# Nanobody variants against methylated-DNA--protein-cysteine methyltransferase

The target was methylated-DNA--protein-cysteine methyltransferase from Pseudomonadota.

Target sequence: MKDSNELHRQILEVIALIPYGKVATYGQIAKLAGIPKHARLVGYVLKHLDQESSIPWHRVINSQGKISVIRINEKGENIQKQLLADEGIYVLNNKINLKVFSWIP

Starting nanobody, numbered sequentially along its chain: QVQLVESGGGLVQAGGSLRLSCAASGFTFSYALMAWFRRAPGKEREFVAYIYVRIDLTEYTDSVKGRFTISRDHAKNTVSLQMNSLRPEDTAVYYCAKEEVTGNNLRIYWGQGTRVTVSA

Backbone model:
């Protein structure tokens, strides 16, 4: 069985693979990390990152194309949405067009 | 300590080919995330290609897909970038990079670069 620290590192390594301007789902990250049935662990790892992390956490979304509502700035704006917009990925009603923006490795 | 040494750059006419090489040492090559970036004159460094050795996953920036191929040689601890159908816009200094997750962040080790010039 993999050490929990190594699995954490591997999940972050896979997230770092998501290209600029593309998104991936929690399940896709879990699959690439070798734990396809454990997408919740990906969410756990991401929840424990600082928002200033160089890991591109903002490129990870759920299977319905929805962003997380957890990280809000002082003006009440969604930080993930802002980071995605900087890459040309537009979020409408907290949802991303997966046909356009999905990472297909 | 991590050392990355690029070679194979030069002058080539449009439509031609070059093969860049990156000799790597100071880390375990078999699970590394290795990448090529490039910096065109007056521009910031941009991603070109990576290879994630752990699962043999490769990815390319859109402008080079179908023309560039990243590969590895475990016996020589090298990563190569085969560049075919070169265009003048491919002119840049090409950098080998090793990306490493440290704690909850990425650290990037850079080579010194090798210059590629594509003439019309």
């Amino acid at each position: 069985m993999k050490d929990s620290n190594e699995l954490h590192r591997q999940i972050l390594e896979v997230i770092a693979l998501i290209p600029y301007g593309k998104v991936a789902t929690y399940g896709q990250i879990a699959k690439l990390a070798g734990i396809p049935k454990h997408a919740r662990l990906v969410g756990y790892v991401l929840k424990h990152l600082d928002q200033e992390s160089s890991i591109p956490w903002h490129r990870v979304i759920n299977s319905q194309g929805k962003i997380s509502v957890i990280r809000i700035n002082e003006k009440g704006e969604n930080i993930q949405k802002q980071l995605l917009a900087d890459e040309g990925i537009y979020v409408l009603n907290n949802k991303i067009n997966l046909k356009v923006f999905s990472w297909i490795p | 300590q991590v050392q990355l040494v690029e070679s194979g750059g030069g002058l080539v006419q449009a439509g031609g080919s070059l093969r860049l090489s990156c000799a790597a040492s100071g880390f375990t090559f078999s699970y590394a995330l290795m990448a090529w970036f490039r910096r065109a004159p007056g521009k910031e460094r941009e991603f070109v290609a990576y290879i994630y050795v752990r699962i043999d996953l490769t990815e390319y920036t859109d402008s080079v897909k179908g023309r560039f191929t990243i590969s590895r040689d475990h016996a020589k601890n090298t990563v190569s970038l085969q560049m075919n159908s070169l265009r003048p816009e491919d002119t840049a200094v090409y950098y080998c990079a090793k990306e490493e997750v440290t704690g909850n962040n990425l650290r990037i080790y850079w080579g010194q670069g090798t210059r590629v010039t594509v003439s019309a």

All structures and binding outcomes here were computed, and none was measured.

## The CDR contacts around target L17, W103 and S54

The first candidate was L33→F/L106→N. Binder L33 had rested on target L17, while binder L106 lay against target A16 and I55 and made a backbone hydrogen bond to S54. As long as both mutations were included, the binder was predicted to fall far short of the parent sequence. No reliable complex emerged. Asparagine may have been too polar for the A16/I55 patch, or phenylalanine too bulky beside L17.

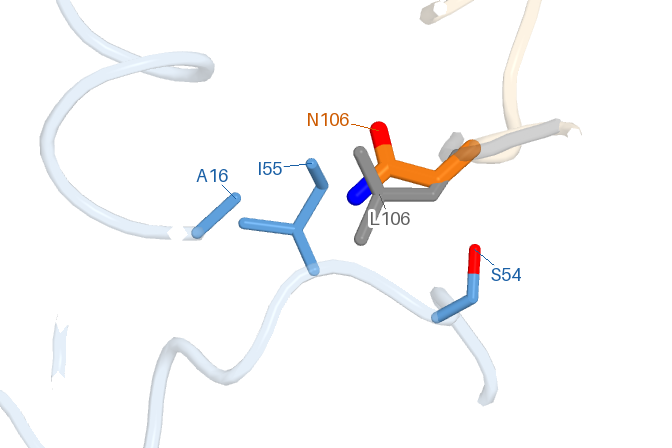
L106→N laid onto the parent's pose, with the old side chain in gray, the new one in orange and target A16, S54 and I55 in blue. Each close-up shows one of several predicted models, with close polar atoms joined by dashes; the text follows the consensus of the predictions, so the two can differ.

L57→V/E59→F altered CDR2, where L57 had touched target W103 and P105, and E59 had met target P19 and hydrogen-bonded to W103. In this variant, the predicted interaction was greatly weakened. The binder could not be placed with confidence. Valine has less reach than leucine and phenylalanine cannot replace glutamate's hydrogen bond, so either could have loosened the hold on W103.

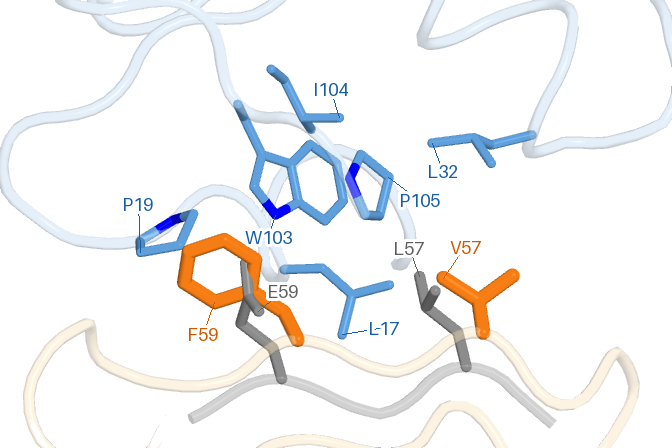
L57→V/E59→F beside target L17, P19, W103 and P105.

L57→H/L106→A replaced two binder leucines, the first lying on target W103 and P105, the second on target A16, S54 and I55. The prediction marked it as probably a much worse binder. Its binding mode was unresolved, but a more polar histidine and a much smaller alanine plausibly gave up hydrophobic contact at both patches.

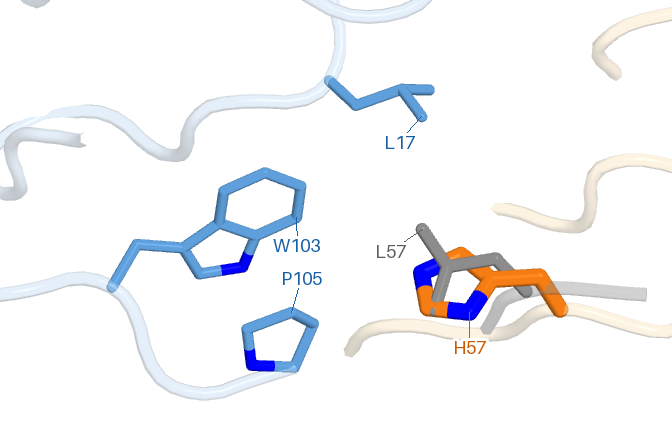
L57→H laid onto the parent's pose, near target L17, W103 and P105.

L57→H/N105→D changed the same leucine along with binder N105, which had hydrogen-bonded to target S53 and S54, including the S54 backbone. Once these mutations were introduced, the modelled interaction weakened sharply. There was no dependable structure to inspect. Aspartate lacks asparagine's side-chain hydrogen-bond donor, a possible cost that could not be separated from the histidine's.

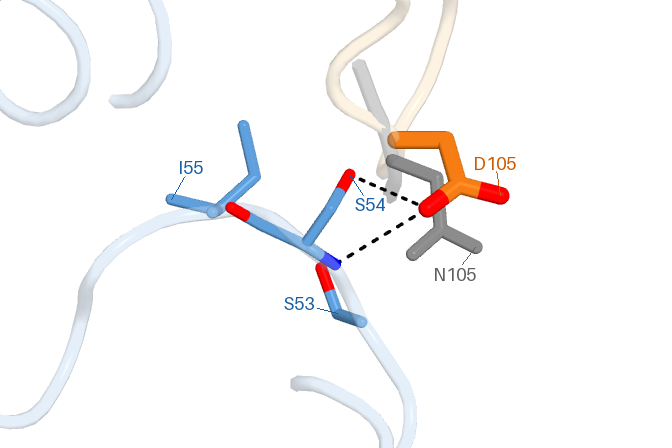
N105→D beside target S53, S54 and I55.

## CDR2 and the target helix bearing E13 and L17

In Y52→I/E59→Y, the replaced tyrosine had hydrogen-bonded to target E13 and leaned on E13 and L17, and the glutamate had engaged target P19 and W103. The change seemed to do little to predicted binding, and the parent sequence was kept.

The pose shifted, however. Binder I52 met target A33, and binder Y59 met target L32, W103 and I104. Binder L33 gained target E13 and V14, and binder F37 reached target L17. Meanwhile binder Y50, R54 and L57 lost, respectively, a hydrogen bond to the target's L17 backbone and packing against its Q10 and W103. The new contacts may have offset those losses.

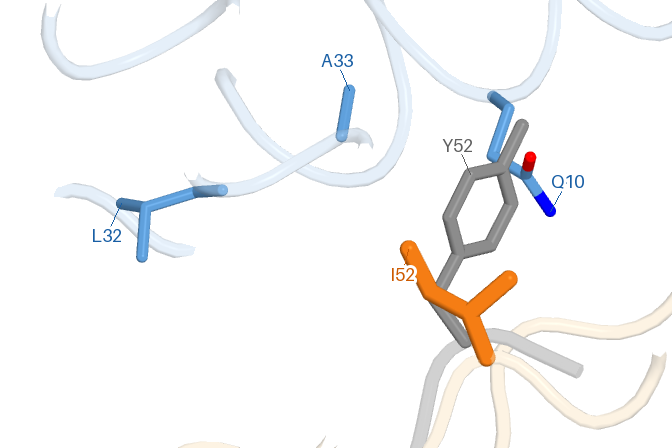
Y52→I with the old binder laid onto the new pose, near target Q10, L32 and A33.

Y50→F/Y52→H changed two binder tyrosines that lay against target L17. Y50 had hydrogen-bonded to that residue's backbone, and Y52 to target E13. With this pair included, the binder was expected to underperform the parent sequence by a wide margin. No convincing pose was found. Both positions stayed aromatic, suggesting that one or both hydroxyls mattered in the original arrangement.

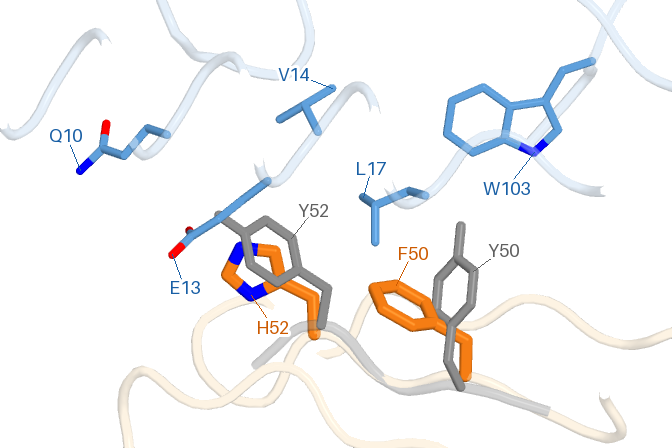
Y50→F/Y52→H laid onto the parent's pose, near target Q10, E13, V14 and L17.

## CDR3 and its neighboring loops

V101→L/N105→R altered CDR3, where V101 had nestled among target R9, L12 and E13, and N105 had bonded to target S53 and S54. In this variant, the computed interaction was much weaker. The new contacts were uncertain, though either longer side chain might have crowded a site that suited a compact one.

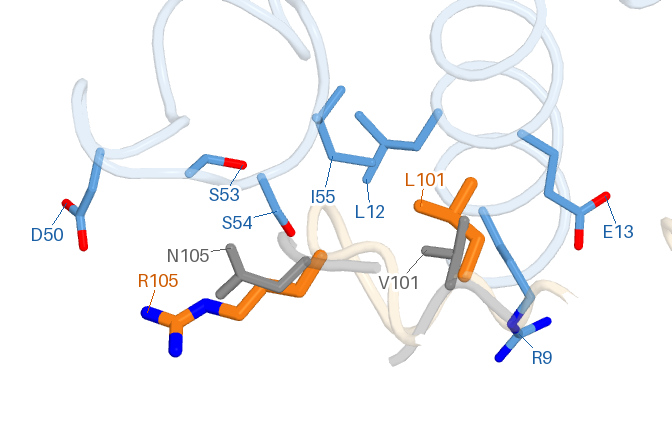
V101→L/N105→R laid onto the parent's pose, near target R9, L12, E13, S53 and S54.

L57→H/N104→S replaced the leucine on target W103 and P105 together with binder N104, which had hydrogen-bonded to target H8, touched L49 and made a backbone hydrogen bond to S53. This candidate was assessed as a much poorer binder in prediction. It yielded no trustworthy complex. Serine may have been too short, although every candidate carrying L57→H fared badly and none isolated it.

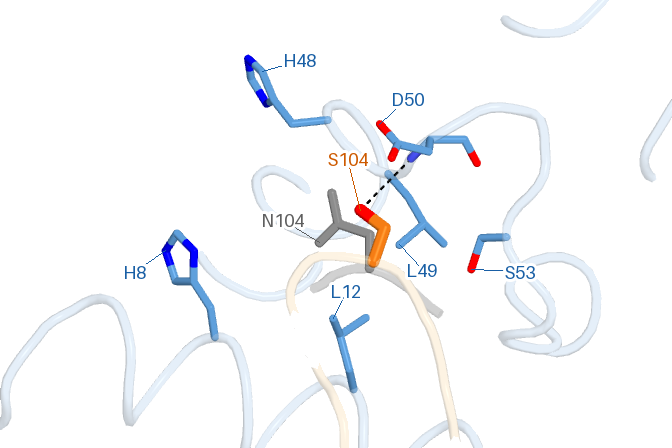
N104→S near target H8, L12, L49 and S53.

Y31→T/I108→T changed one residue in CDR1 and one in CDR3, neither in steady contact with the target. Once the threonines were introduced, the predicted interaction strengthened greatly, and this candidate became the parent sequence. Binder T31 only grazed target E13, and T108 made no lasting contact, so the contacts did not explain the gain. An effect on loop conformation was possible, but neither mutation could be credited alone.

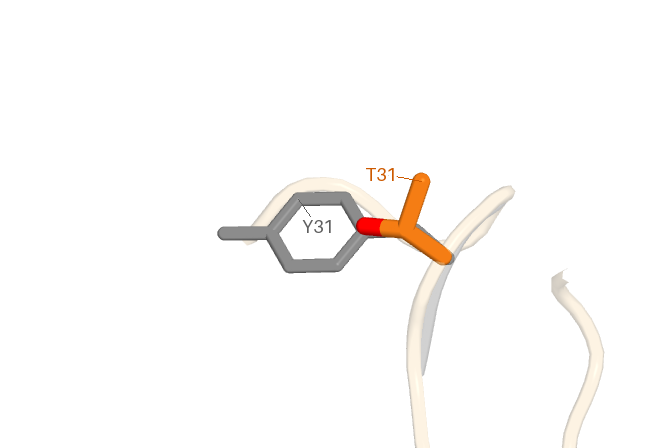
Y31→T, with no target residue close enough to be drawn.

Y52→L/R107→N replaced the tyrosine that bonded to target E13 and lay on L17, along with an arginine that had no regular target partner. The change seemed to hurt predicted binding badly. Binder L52 still touched E13 and L17, without the hydrogen bond, and binder L57 gained L17. Binder Y50 lost its bond to the L17 backbone, and R54 its salt bridges to target E6 and E13. The tyrosine may have helped align this polar network.

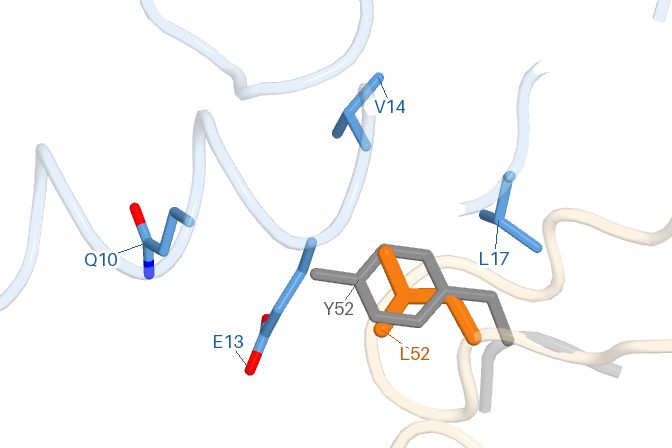
Y52→L beside target Q10, E13, V14 and L17.

V101→T/N104→Q altered the valine on target R9, L12 and E13 and the asparagine at target H8, L49 and S53. As long as it carried both, the binder was predicted to trail the parent sequence by far. Its placement remained uncertain. Threonine adds a hydroxyl and glutamine an extra methylene, so these sites may have been sensitive to small changes in polarity or length.

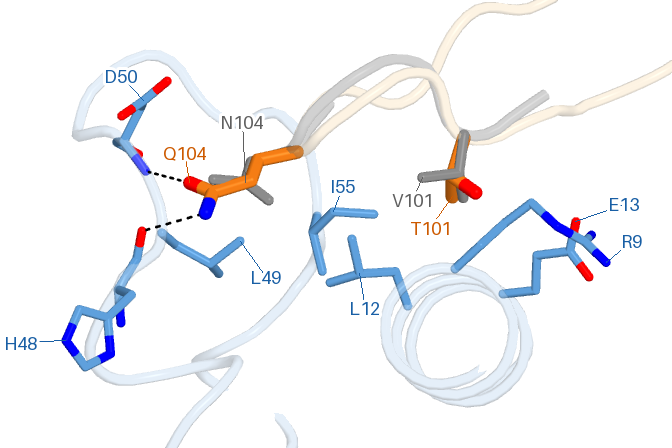
V101→T/N104→Q near target R9, L12, E13, H48 and L49.

Y52→I/N104→Y again removed the tyrosine on target E13 and L17 and the asparagine at target H8, L49 and S53. In this variant, the modelled interaction was severely weakened, and no well-defined pose remained. Y52→I had been tolerated beside E59→Y, which cast some suspicion on the bulky Y104, but that earlier candidate had a different parent and a shifted pose.

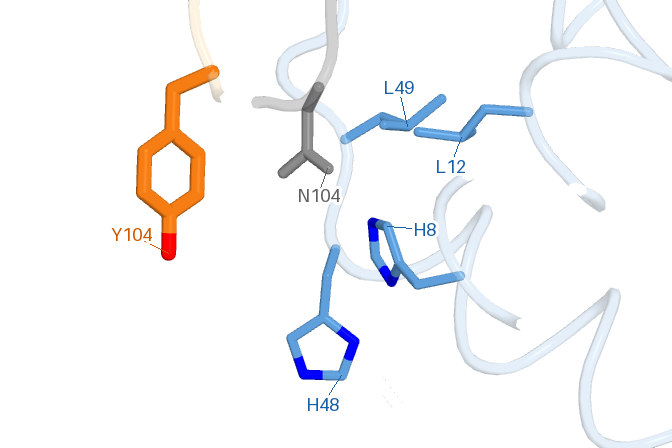
N104→Y laid onto the parent's pose, near target H8, L12, H48 and L49.

V53→H/N104→S changed binder V53, which had no stable target contact, and shortened the same asparagine. The calculation pointed to a much worse binder. S104 kept the backbone hydrogen bond to target S53 but lost H8 and L49, while binder I55 gained contact with target L32. Serine's shorter reach was a likely cause, though the histidine could have contributed.

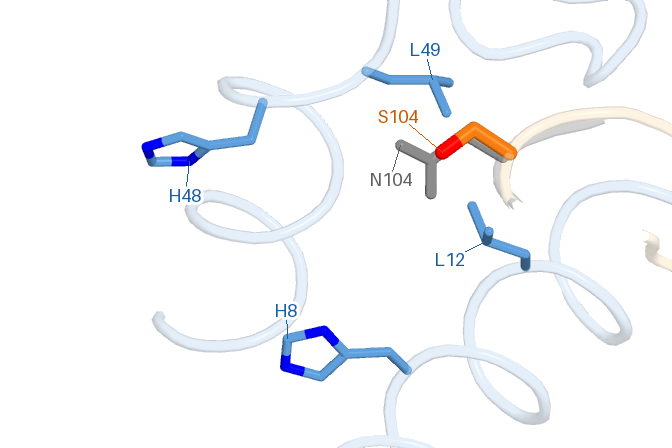
N104→S beside target H8, L12, H48 and L49.

V53→L/G103→N changed that valine again, plus a CDR3 glycine that had just brushed target L12. Once the pair was introduced, the predicted interaction strengthened, and both mutations passed into the parent sequence. Neither new residue held a target contact, but binder N104 now lay against target L12. Replacing a flexible glycine may have settled the loop, although the mutations were not tested apart.

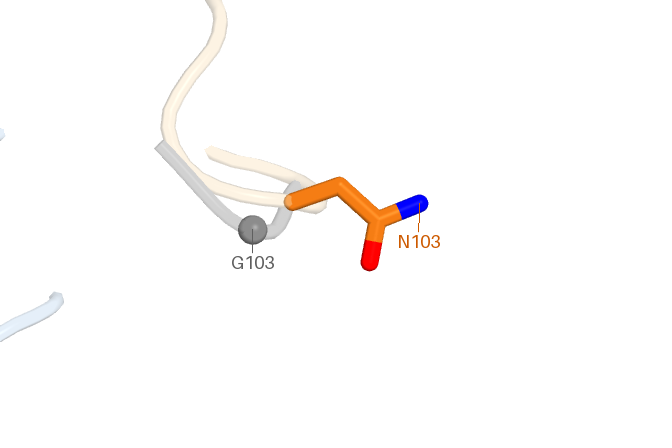
G103→N, with no target residue near enough to appear.

## CDR2 around target L17, P19 and L32

Y50→N/E59→T replaced the tyrosine that rested on target L17 and bonded to its backbone, and the glutamate at target P19 and W103. The change seemed to leave predicted binding about the same, and it was not carried forward. Both hydrogen bonds survived, and binder T59 lay against P19 and W103. Binder L33, F47 and L57 gained target A16, P19 and L32, respectively, perhaps making up for the missing ring.

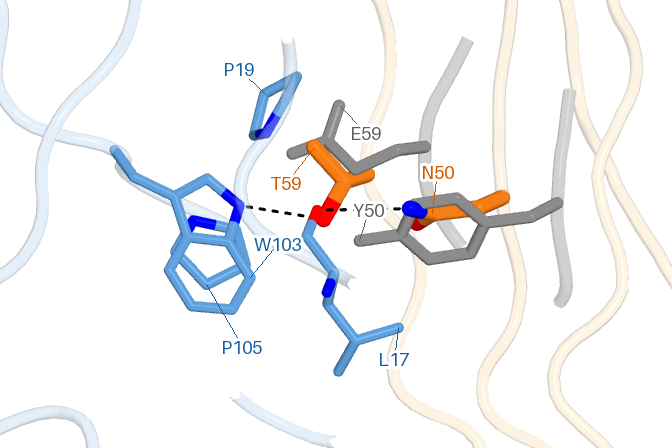
Y50→N/E59→T beside target L17, P19, W103 and P105.

Y50→D/I55→F changed the same tyrosine and binder I55, which had rested on target L32. With these included, the binder was expected to rank far below the parent sequence. D50 scarcely reached target L17 and made no hydrogen bond, and F55 met target A33 instead of L32. Binder L57 left target W103 and P105 for L17 and L32, and binder Y52 gained target V14. A charge beside hydrophobic L17, or the larger ring at binder position 55, may have displaced CDR2.

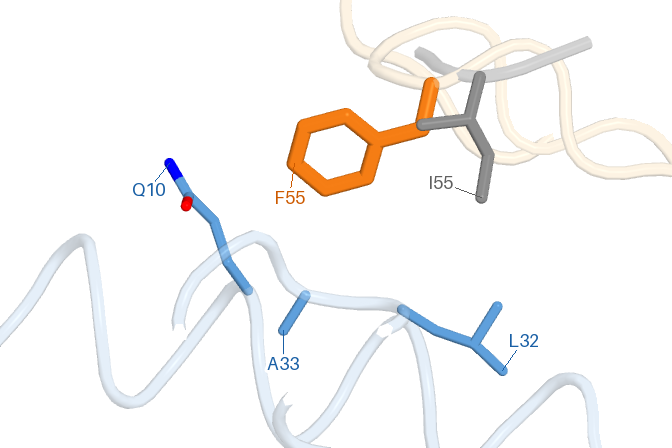
I55→F near target Q10, L32 and A33.

## The contacts around target R9 and L12

R54→Y/N104→W put aromatic residues into two loops. Binder R54 had formed a salt bridge with target E13, touched Q10 and sat near the like-charged R9. Binder N104 had lain on target L12 and L49, with a backbone hydrogen bond to S53. In this variant, the predicted interaction was greatly weakened.

Y54 only skimmed target K2 and Q10. W104 kept the backbone bond and spread across target H8, L12, V45, H48 and L49, and binder N105 gained packing and a hydrogen bond with target S53. The added surface apparently did not repay the lost salt bridge, or the tryptophan itself fitted poorly.

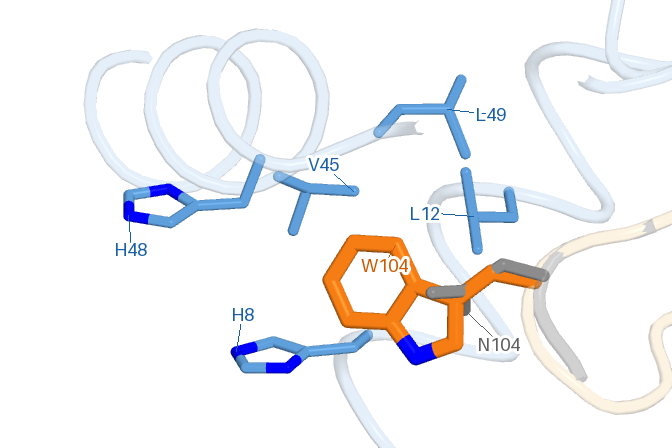
N104→W among target H8, L12, V45, H48 and L49.

## The whole interface

The best design carried Y31→T/V53→L/G103→N/I108→T. It was predicted to bind far better than the start, with a confidently modelled interface.

Final sequence: QVQLVESGGGLVQAGGSLRLSCAASGFTFSTALMAWFRRAPGKEREFVAYIYLRIDLTEYTDSVKGRFTISRDHAKNTVSLQMNSLRPEDTAVYYCAKEEVTNNNLRTYWGQGTRVTVSA

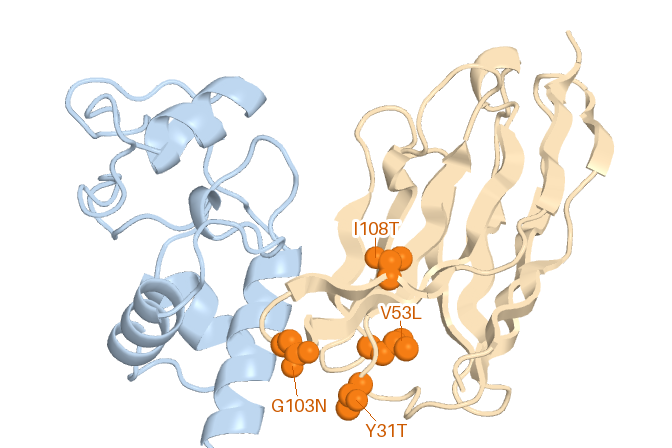
The final complex, with the target in pale blue, the binder in pale orange and the side chains that differ from the start as orange spheres.

The predictions favored keeping the main contact residues and varying their neighbors, since both gains came from positions with little or no target contact. All mutations came in pairs, so preferences at single positions remained inferences.

The favored binder placed aliphatic side chains on the target's hydrophobic patches: L33 on target L17, I55 on target L32, L57 on target W103 and P105, a compact V101 by target L12, and L106 on target A16 and I55. Around these it kept Y52 and a positive R54 facing target E13, and asparagines at 104 and 105 along the target's S53 and S54. Binder position 50 suited a hydrogen-bond donor for the L17 backbone, and position 59 an acceptor for W103, with tyrosine and glutamate doing about as well as asparagine and threonine.

The predictions disfavored candidates that shortened binder L57 or L106 or made them polar, resized N104, put a charge at 50 or 105, or gave up the polar bonds to target E13 without enough compensating contact. Larger aromatic side chains were no dependable substitute, even when they touched more of the target.